Student: How does this antibody Fv sit on its target, a putative bacterial pterin-4-alpha-carbinolamine dehydratase?

Target: MAYDRTLLSPDALQTFLTQHPAWKHEGGMIRRTYEAPSFLEGIAFVERVAKAAEAADHHPDIDIRWRKVTLALVTHDAGGLTPRDTALAAEADRLFSEGAAVR

Starting design: VH: EVQLVESGGGLVQPGGSLRLSCAASGFTLSSYAIHWVRQAPGKGLEWVASIIPKYDYISYADSVKGRFTISADTSKNTAYLQMNSLRAEDTAVYYCARSEKSKGGSYSTPDYWGQGTLVTVSS VL: DIQMTQSPSSLSASVGDRVTITCRASQSIDGELAWYQQKPGKAPKLLIYSTDKLQSGVPSRFSGSRSGTDFTLTISSLQPEDFATYYCQQGPFASLRLTFGQGTKVEIK

Backbone model:
């Protein structure tokens, strides 16, 4: 294991949820559902997230229901949420925003 | 021996375009992050854009988003920065740099830098 | 984005002095913190990576440390060739967005 497995402090998690209010802490994970303008744009968003996840070697659960994409994150080998989870969540939010604005 | 050589800088009018190249040798570019970092005369370092070619994973600074495009041609072991709609505040030396994946799983620490190429945006 | 604030902006010191440069992150960081040296007309050179690890070929008089959100570069005995500007730099774990401090110019008396 070459990465920090230290669990997020309650304060760090609360700070993240305040800054990213569309994310919810549920069932030991953080989760957000995105609604894309179309199915194909939802798939394109998933692809952008997948690229970031592969680069980070840290992967969300991904559920696709037509235009709704749900990402869920936890660090299984740490037994809870770590900074890797909130960092990738924040990157996913940025990637979703950029998909709406990118030319 | 690891080397990065930037080229393509020069004098351009506002609204113009330039394409910078970053030729890599001594390593396979596709497996690294490649960064463009600029430095305006007398100022500090400012990150511009990054790519990991293996994953086609790209990020831009807000100040250049929509105007600059980073890319890589792995067959030529070269990264590029296409700069459009140039402004006077884009005047800087542009460095390319590489990062390998750390033990922590990030590509956030440039370890080798090129010599830089000067871009001057002036009427 | 996380802001990195370096202090001091400049300093003057004599050969042999212990020099300390501080970089403060605006919030707790989960990425890597690095230190660079830049001499006039040259590209930056990596000195310290991962907060406290010395890059190959860098003299052992350079060291890095951390206390909370404060990161410190120390030169234990300043040499004439250490005249340069020093930058801290960080990037978040899952993003390629790099952030540099504004720099500290070290002048030799």
């Amino acid at each position: 294991m070459a990465y920090d497995r230290t669990l997020l402090s309650p304060d760090a998690l609360q700070t993240f949820l305040t800054q990213h209010p569309a994310w919810k802490h549920e069932g030991g994970m953080i989760r957000r559902t995105y609604e894309a303008p179309s199915f194909l744009e939802g798939i394109a968003f998933v692809e952008r997230v997948a690229k970031a996840a592969e680069a980070a070697d840290h992967h969300p659960d991904i559920d696709i229901r037509w235009r709704k994409v749900t990402l869920a994150l936890v660090t299984h080998d740490a037994g809870g949420l770590t900074p890797r989870d909130t960092a990738l969540a924040a990157e996913a939010d940025r990637l979703f925003s950029e998909g709406a604005a990118v030319r | 021996e690891v080397q990065l050589v930037e080229s393509g800088g020069g004098l351009v009018q506002p609204g113009g375009s330039l394409r910078l190249s970053c030729a890599a040798s001594g390593f396979t570019l596709s497996s690294y992050a490649i960064h463009w970092v600029r430095q305006a005369p007398g100022k500090g370092l400012e990150w511009v854009a990054s790519i990991i070619p293996k994953y086609d994973y790209i990020s831009y600074a807000d100040s250049v988003k929509g105007r600059f495009t980073i890319s890589a041609d792995t067959s030529k072991n070269t990264a590029y920065l296409q700069m459009n709609s140039l402004r006077a505040e884009d005047t800087a030396v542009y460095y390319c740099a590489r990062s390998e994946k750390s033990k922590g799983g990030s590509y956030s620490t440039p370890d080798y830098w090129g010599q830089g190429t000067l871009v001057t945006v002036s009427s | 984005d996380i802001q990195m604030t370096q202090s001091p902006s400049s300093l003057s010191a004599s050969v042999g002095d212990r020099v300390t440069i501080t970089c403060r992150a605006s919030q707790s960081i989960d990425g890597e913190l690095a230190w660079y040296q830049q001499k006039p007309g040259k590209a930056p050179k990596l000195l310290i990576y991962s907060t406290d690890k010395l890059q190959s070929g860098v003299p052992s008089r350079f060291s890095g440390s951390r206390s909370g959100t404060d990161f410190t570069l120390t030169i234990s005995s300043l040499q004439p060739e250490d005249f340069a500007t020093y930058y801290c730099q960080q990037g978040p774990f899952a993003s390629l967005r790099l952030t540099f401090g504004q720099g500290t110019k070290v002048e030799i008396k």

Tutor: It lies mainly across helices. Numbering is sequential along each chain; antibody residues are marked heavy or light, and unmarked residues are the target's. Heavy Y55, Y57 and Y107 gather around target A55, while light F93 and A94 cover a patch around target A87. Salt bridges join heavy D56 to target K51 and heavy K65 to target E98. All structures and binding changes here are computed, with no confirming measurements.

Student: Heavy G104 hydrogen-bonds through its backbone to target A2 and R84, and light D30 rests on P83. What does heavy G104S with light D30Y do?

Tutor: The modelled interaction gets stronger, and this becomes the working design. The serine keeps only the R84 bond, while the tyrosine covers P83 and R84. Its broader surface may help, though the mutations arrive together.

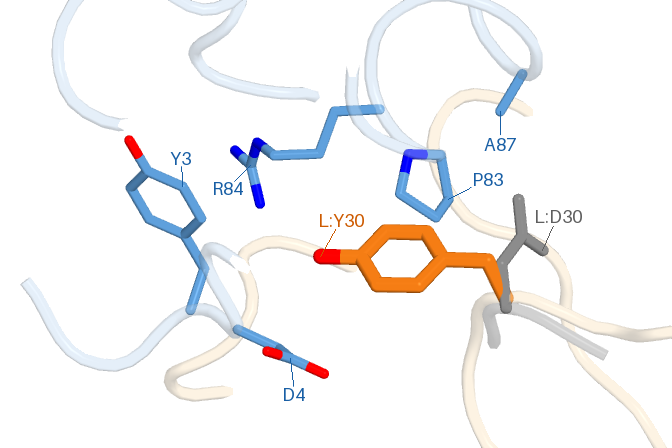
Light D30Y near target P83 and R84, with the old side chain gray, the new orange and target residues blue. These views use one predicted model apiece and draw its polar contacts as dashes; only those that persist from model to model count as bonds in the text.

Student: Heavy Y55 lies against target E54 and A55. What about heavy Y55F?

Tutor: Predicted binding is about the same, so tyrosine stays. Phenylalanine keeps both contacts, suggesting the hydroxyl adds little. Heavy K101 loses its hydrogen bond to the A55 backbone without evident cost.

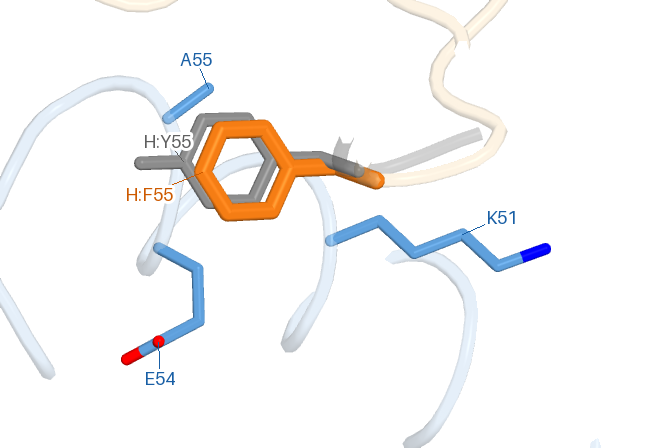
Heavy Y55F beside target K51, E54 and A55.

Student: Light F93 nestles among target A56, H58, R84 and A87, light A94 meets L88, and light S95 grazes E91. And light F93R/A94W/S95R?

Tutor: That is predicted to destabilize the complex. The antibody shifts: light W94 takes over much of the phenylalanine's patch, light R95 meets E91, and light R93 finds no steady partner. Losing the original ring's fit and heavy S104's bond to R84 may outweigh those gains.

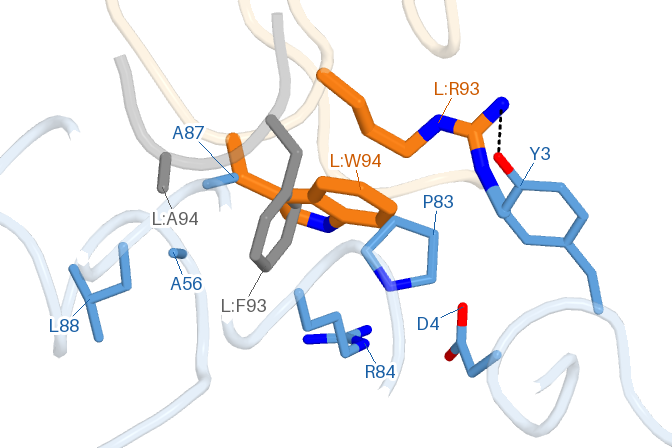
Light A94W/F93R near target A56, P83, R84 and A87.

Student: Heavy I52 only brushes A55. How does heavy I52M fare?

Tutor: The modelled interaction weakens. Methionine settles against A55 and heavy S104 reaches Y3, but light Y30 leaves R84 and heavy K101 loses its bond. Filling this space may disturb packing elsewhere.

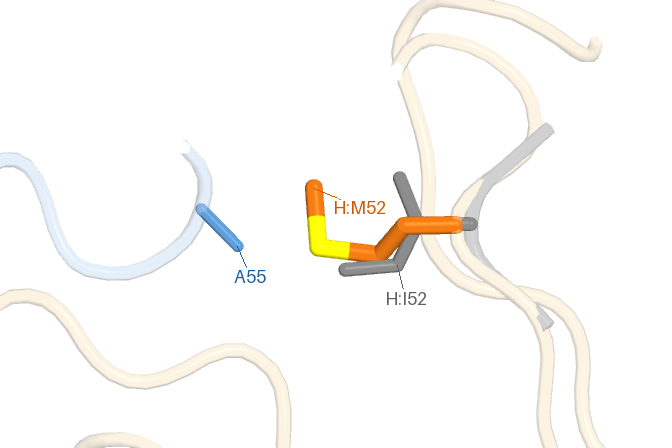
Heavy I52M beside target A55.

Student: Light Y30 covers target P83 and R84, light S95 skims E91, and light R97 lies against the similarly charged R94. What of light Y30N/S95Y/R97D?

Tutor: Predicted stability falls. In a shifted pose, light Y95 packs broadly, light D97 meets R94, and new hydrogen bonds reach target R94 and E98. However, light N30 hardly reaches P83, light F93 loses target A56 and A87, and heavy S104 releases R84. Those losses may mask any benefit from relieving repulsion.

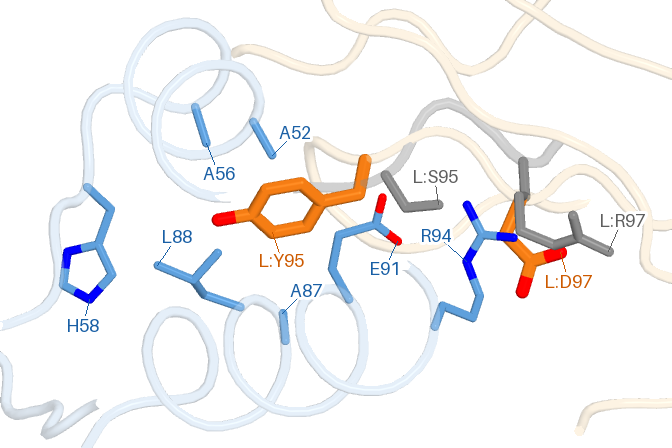
Light S95Y/R97D near target A52, L88, E91 and R94.

Student: What happens with heavy S106V/T109V/P110L, where no original residue steadily touches the target?

Tutor: The modelled interaction hardly changes, and the working design stands. The replacements make no lasting contact either, so their hydrophobic surface probably goes unused.

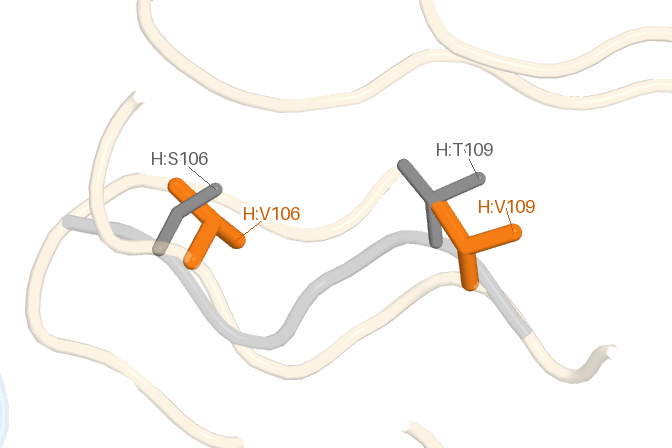
Heavy S106V/T109V, with no target residue close enough to draw.

Student: And light Y30K alone, replacing the ring over target P83 and R84?

Tutor: It is predicted to destabilize the complex. Lysine only grazes target D4 and P83. A flexible, charged chain seems a poor substitute for a flat ring against proline and arginine.

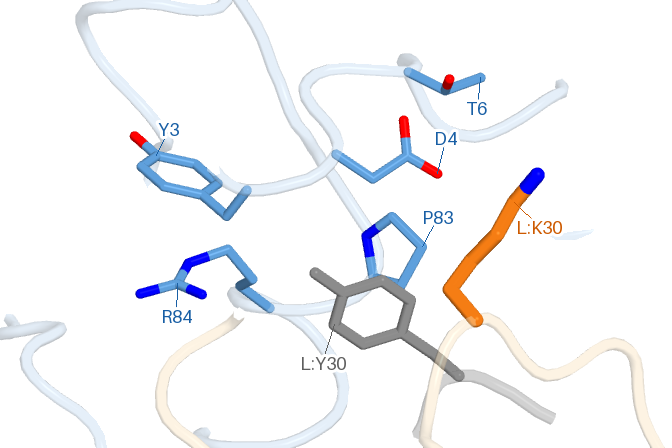
Light Y30K near target D4, P83 and R84.

Student: Heavy G105 just reaches target A55 and A56. What does heavy G105V do?

Tutor: Predicted binding stays level, so glycine remains. Valine finds no steady partner, and although light Y30 gains contacts with target Y3 and D4, they bring no evident net benefit.

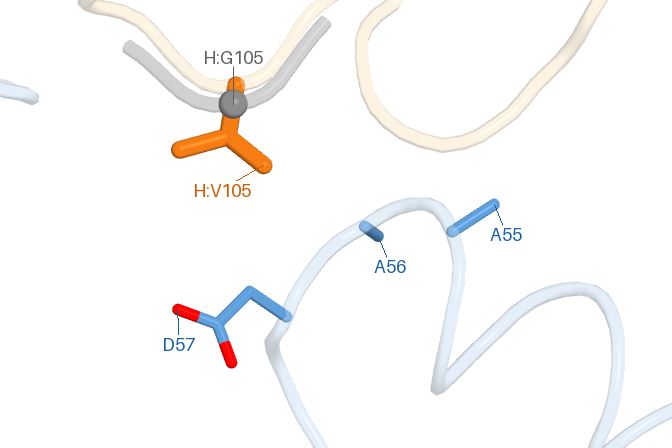
Heavy G105V near target A55, A56 and D57.

Student: Heavy Y107 rests on A55. Suppose heavy Y107L comes with light Y30D, at the position covering target P83 and R84?

Tutor: The modelled interaction gets weaker. Leucine scarcely reaches A55, aspartate only skims P83, and heavy S104 loses its R84 bond. Both replacements may be too short to do the rings' work.

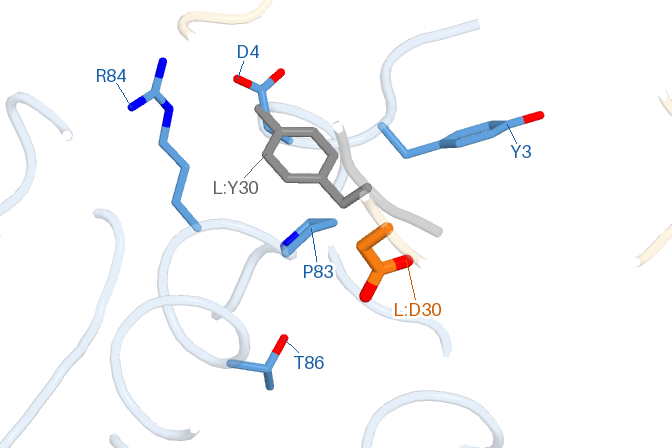
Light Y30D near target P83 and R84.

Student: Heavy I52 sits at the edge of A55, and light F93 fills the patch of target A56, H58, R84 and A87. How about heavy I52R with light F93Q?

Tutor: This design is predicted to destabilize the complex greatly. No reliable binding arrangement emerges, so its contacts cannot be read. A bulky charge beside alanine, the loss of the aromatic ring, or both could be responsible.

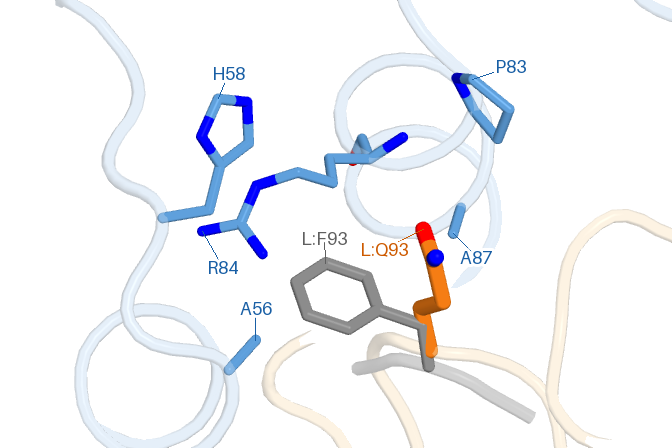
Light F93Q with target A56, H58, R84 and A87.

Student: What follows from heavy Y55P/G105I? The tyrosine lies on target E54 and A55, and the glycine grazes target A55 and A56.

Tutor: A much weaker modelled interaction, with the antibody's placement too uncertain to describe. Proline removes a ring and constrains the backbone, while isoleucine adds bulk where there was no side chain. Either might distort its loop.

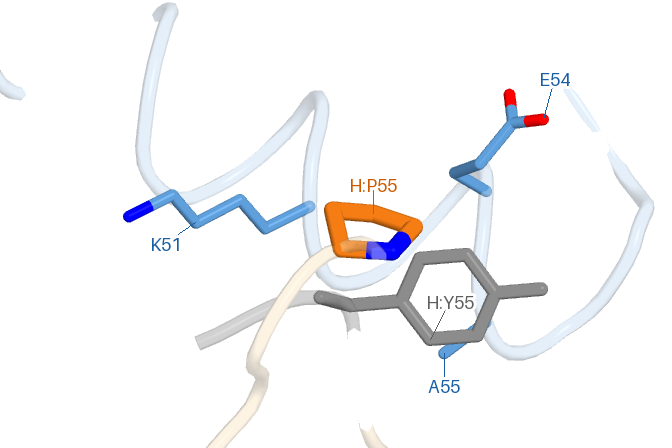
Heavy Y55P with target K51, E54 and A55.

Student: And light Y30N/S95D, changing the ring on target P83 and R84 and the serine beside target E91?

Tutor: Predicted stability drops sharply. Asparagine keeps only a faint touch on P83, and aspartate presses against the negatively charged E91. Repulsion probably compounds the lost packing.

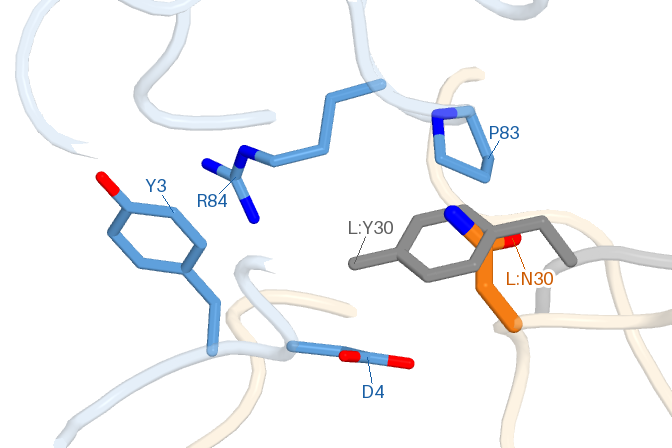
Light Y30N near target P83 and R84.

Student: Heavy D56 forms a salt bridge with K51, while heavy I52 brushes A55 and light S95 brushes E91. What about heavy I52L/D56S with light S95N?

Tutor: The modelled interaction becomes far weaker. Leucine meets A55 and asparagine meets E91, but serine hardly reaches K51. Light Y30 also leaves R84, light F93 leaves A87, and heavy K101 loses its bond. The missing salt bridge is a plausible cause, though its share cannot be separated.

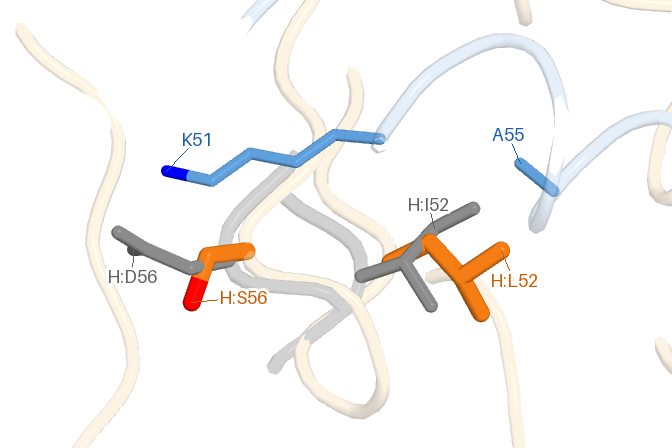
Heavy D56S/I52L beside target K51 and A55.

Student: How does light F93E/S95N fare, at the ring among target A56, H58, R84 and A87 and the serine skimming target E91?

Tutor: It is predicted to destabilize the complex severely. Glutamate merely grazes target A56 and P83, while asparagine rests on E91. Light Y30 again loses R84, and heavy K101 its bond. A carboxylate probably suits this alanine-lined patch poorly, even with an arginine nearby, although the asparagine may contribute too.

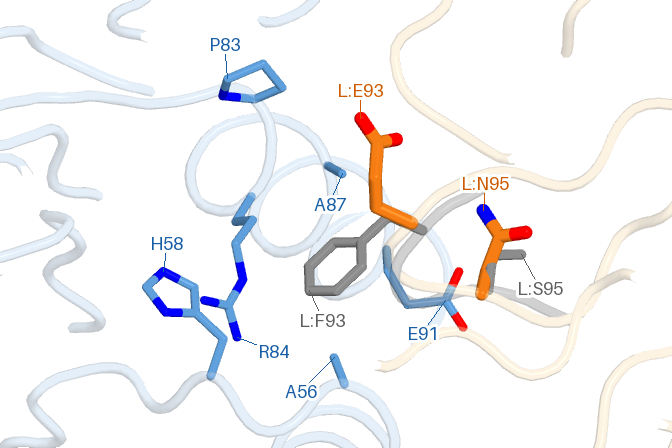
Light F93E/S95N near target A56, H58, R84, A87 and E91.

Student: Heavy K103 lies against A2, while heavy S30 and heavy S108 have no steady partner. What does heavy S30R/K103E/S108T do?

Tutor: The modelled interaction strengthens, and all three mutations join the working design. Glutamate only brushes target A2 and Y3, the other two make no lasting contact, and heavy K101 loses its bond to A55. The contacts do not explain the gain, and no single mutation can take the credit.

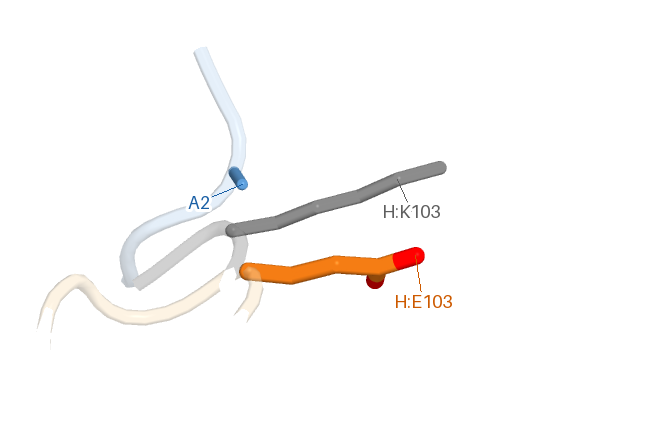
Heavy K103E beside target A2.

Student: What about light Y30F, where tyrosine covers target P83 and R84?

Tutor: Predicted binding is essentially unchanged, so tyrosine is kept. Phenylalanine covers the same two residues, suggesting that the ring matters more than its hydroxyl.

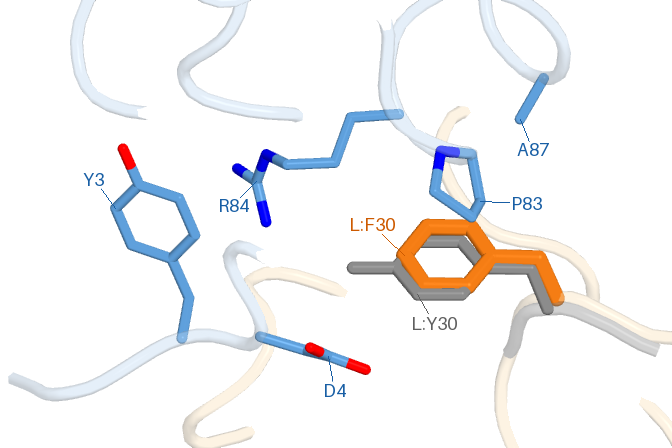
Light Y30F near target P83 and R84.

Student: Light P92 has no lasting contact with the target. And light P92Q?

Tutor: That is predicted to stabilize the complex, and it enters the working design. Glutamine makes no steady contact either, so direct packing offers no explanation. Removing proline might let the loop carrying light F93 settle more easily.

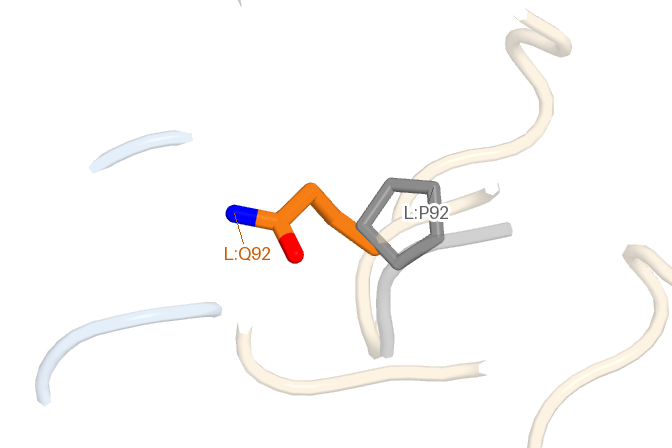
Light P92Q, with no target residue close enough to draw.

Student: Heavy S104 hydrogen-bonds to R84 through its backbone. How does heavy S104A compare?

Tutor: The modelled interaction holds steady, and serine stays. Alanine makes the same backbone bond, so the serine hydroxyl appears dispensable.

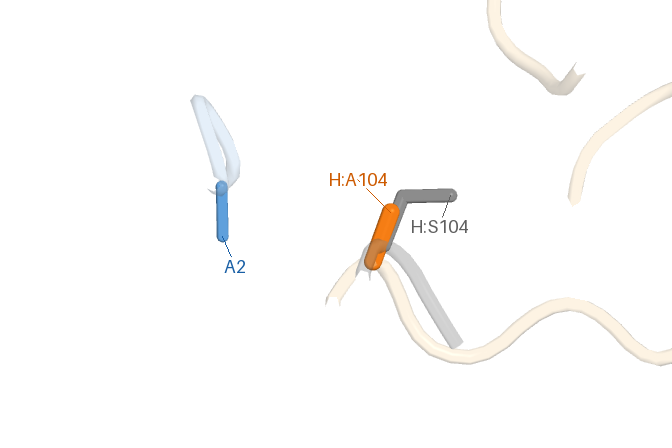
Heavy S104A near target A2.

Student: Which design comes out best overall?

Tutor: The one carrying heavy S30R/K103E/G104S/S108T and light D30Y/P92Q. Its modelled interaction is far stronger than the starting design's, and its interface is predicted with confidence.

Final design: VH: EVQLVESGGGLVQPGGSLRLSCAASGFTLRSYAIHWVRQAPGKGLEWVASIIPKYDYISYADSVKGRFTISADTSKNTAYLQMNSLRAEDTAVYYCARSEKSESGSYTTPDYWGQGTLVTVSS VL: DIQMTQSPSSLSASVGDRVTITCRASQSIYGELAWYQQKPGKAPKLLIYSTDKLQSGVPSRFSGSRSGTDFTLTISSLQPEDFATYYCQQGQFASLRLTFGQGTKVEIK

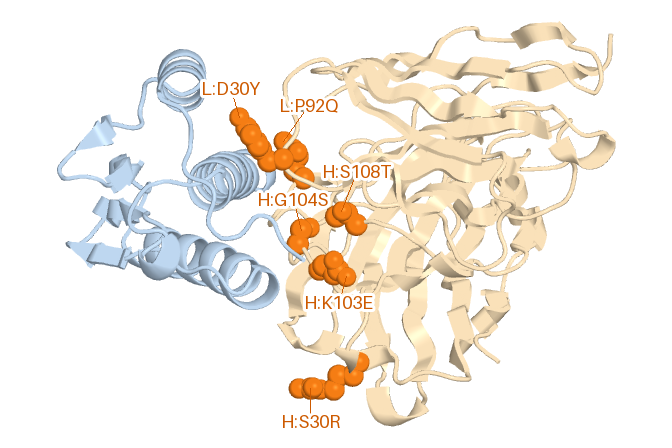
The whole final complex, with the target pale blue, the antibody pale orange and the side chains that differ from the start as orange spheres.

Student: So what does this target want from a binder?

Tutor: The predictions favor aromatic rings laid over its alanine-rich helices. Light F93 covers target A56, H58, R84 and A87, and heavy Y55, Y57 and Y107 surround target A55, with heavy Y57 also hydrogen-bonding to target E91. Tyrosine and phenylalanine serve about equally at heavy position 55 and at light position 30, beside target P83. Around these rings, the favored designs keep acidic heavy D56 against target K51, basic heavy K65 against target E98, and a small residue at heavy position 104 whose backbone bonds to target R84.

They disfavor charged or small polar replacements for the rings at light positions 30 and 93, an acid at light position 95 facing target E91, proline at heavy position 55, and the replacements tried for heavy I52, though much of that evidence comes from combined mutations. Extra hydrophobic bulk that never reaches the target brings no predicted gain.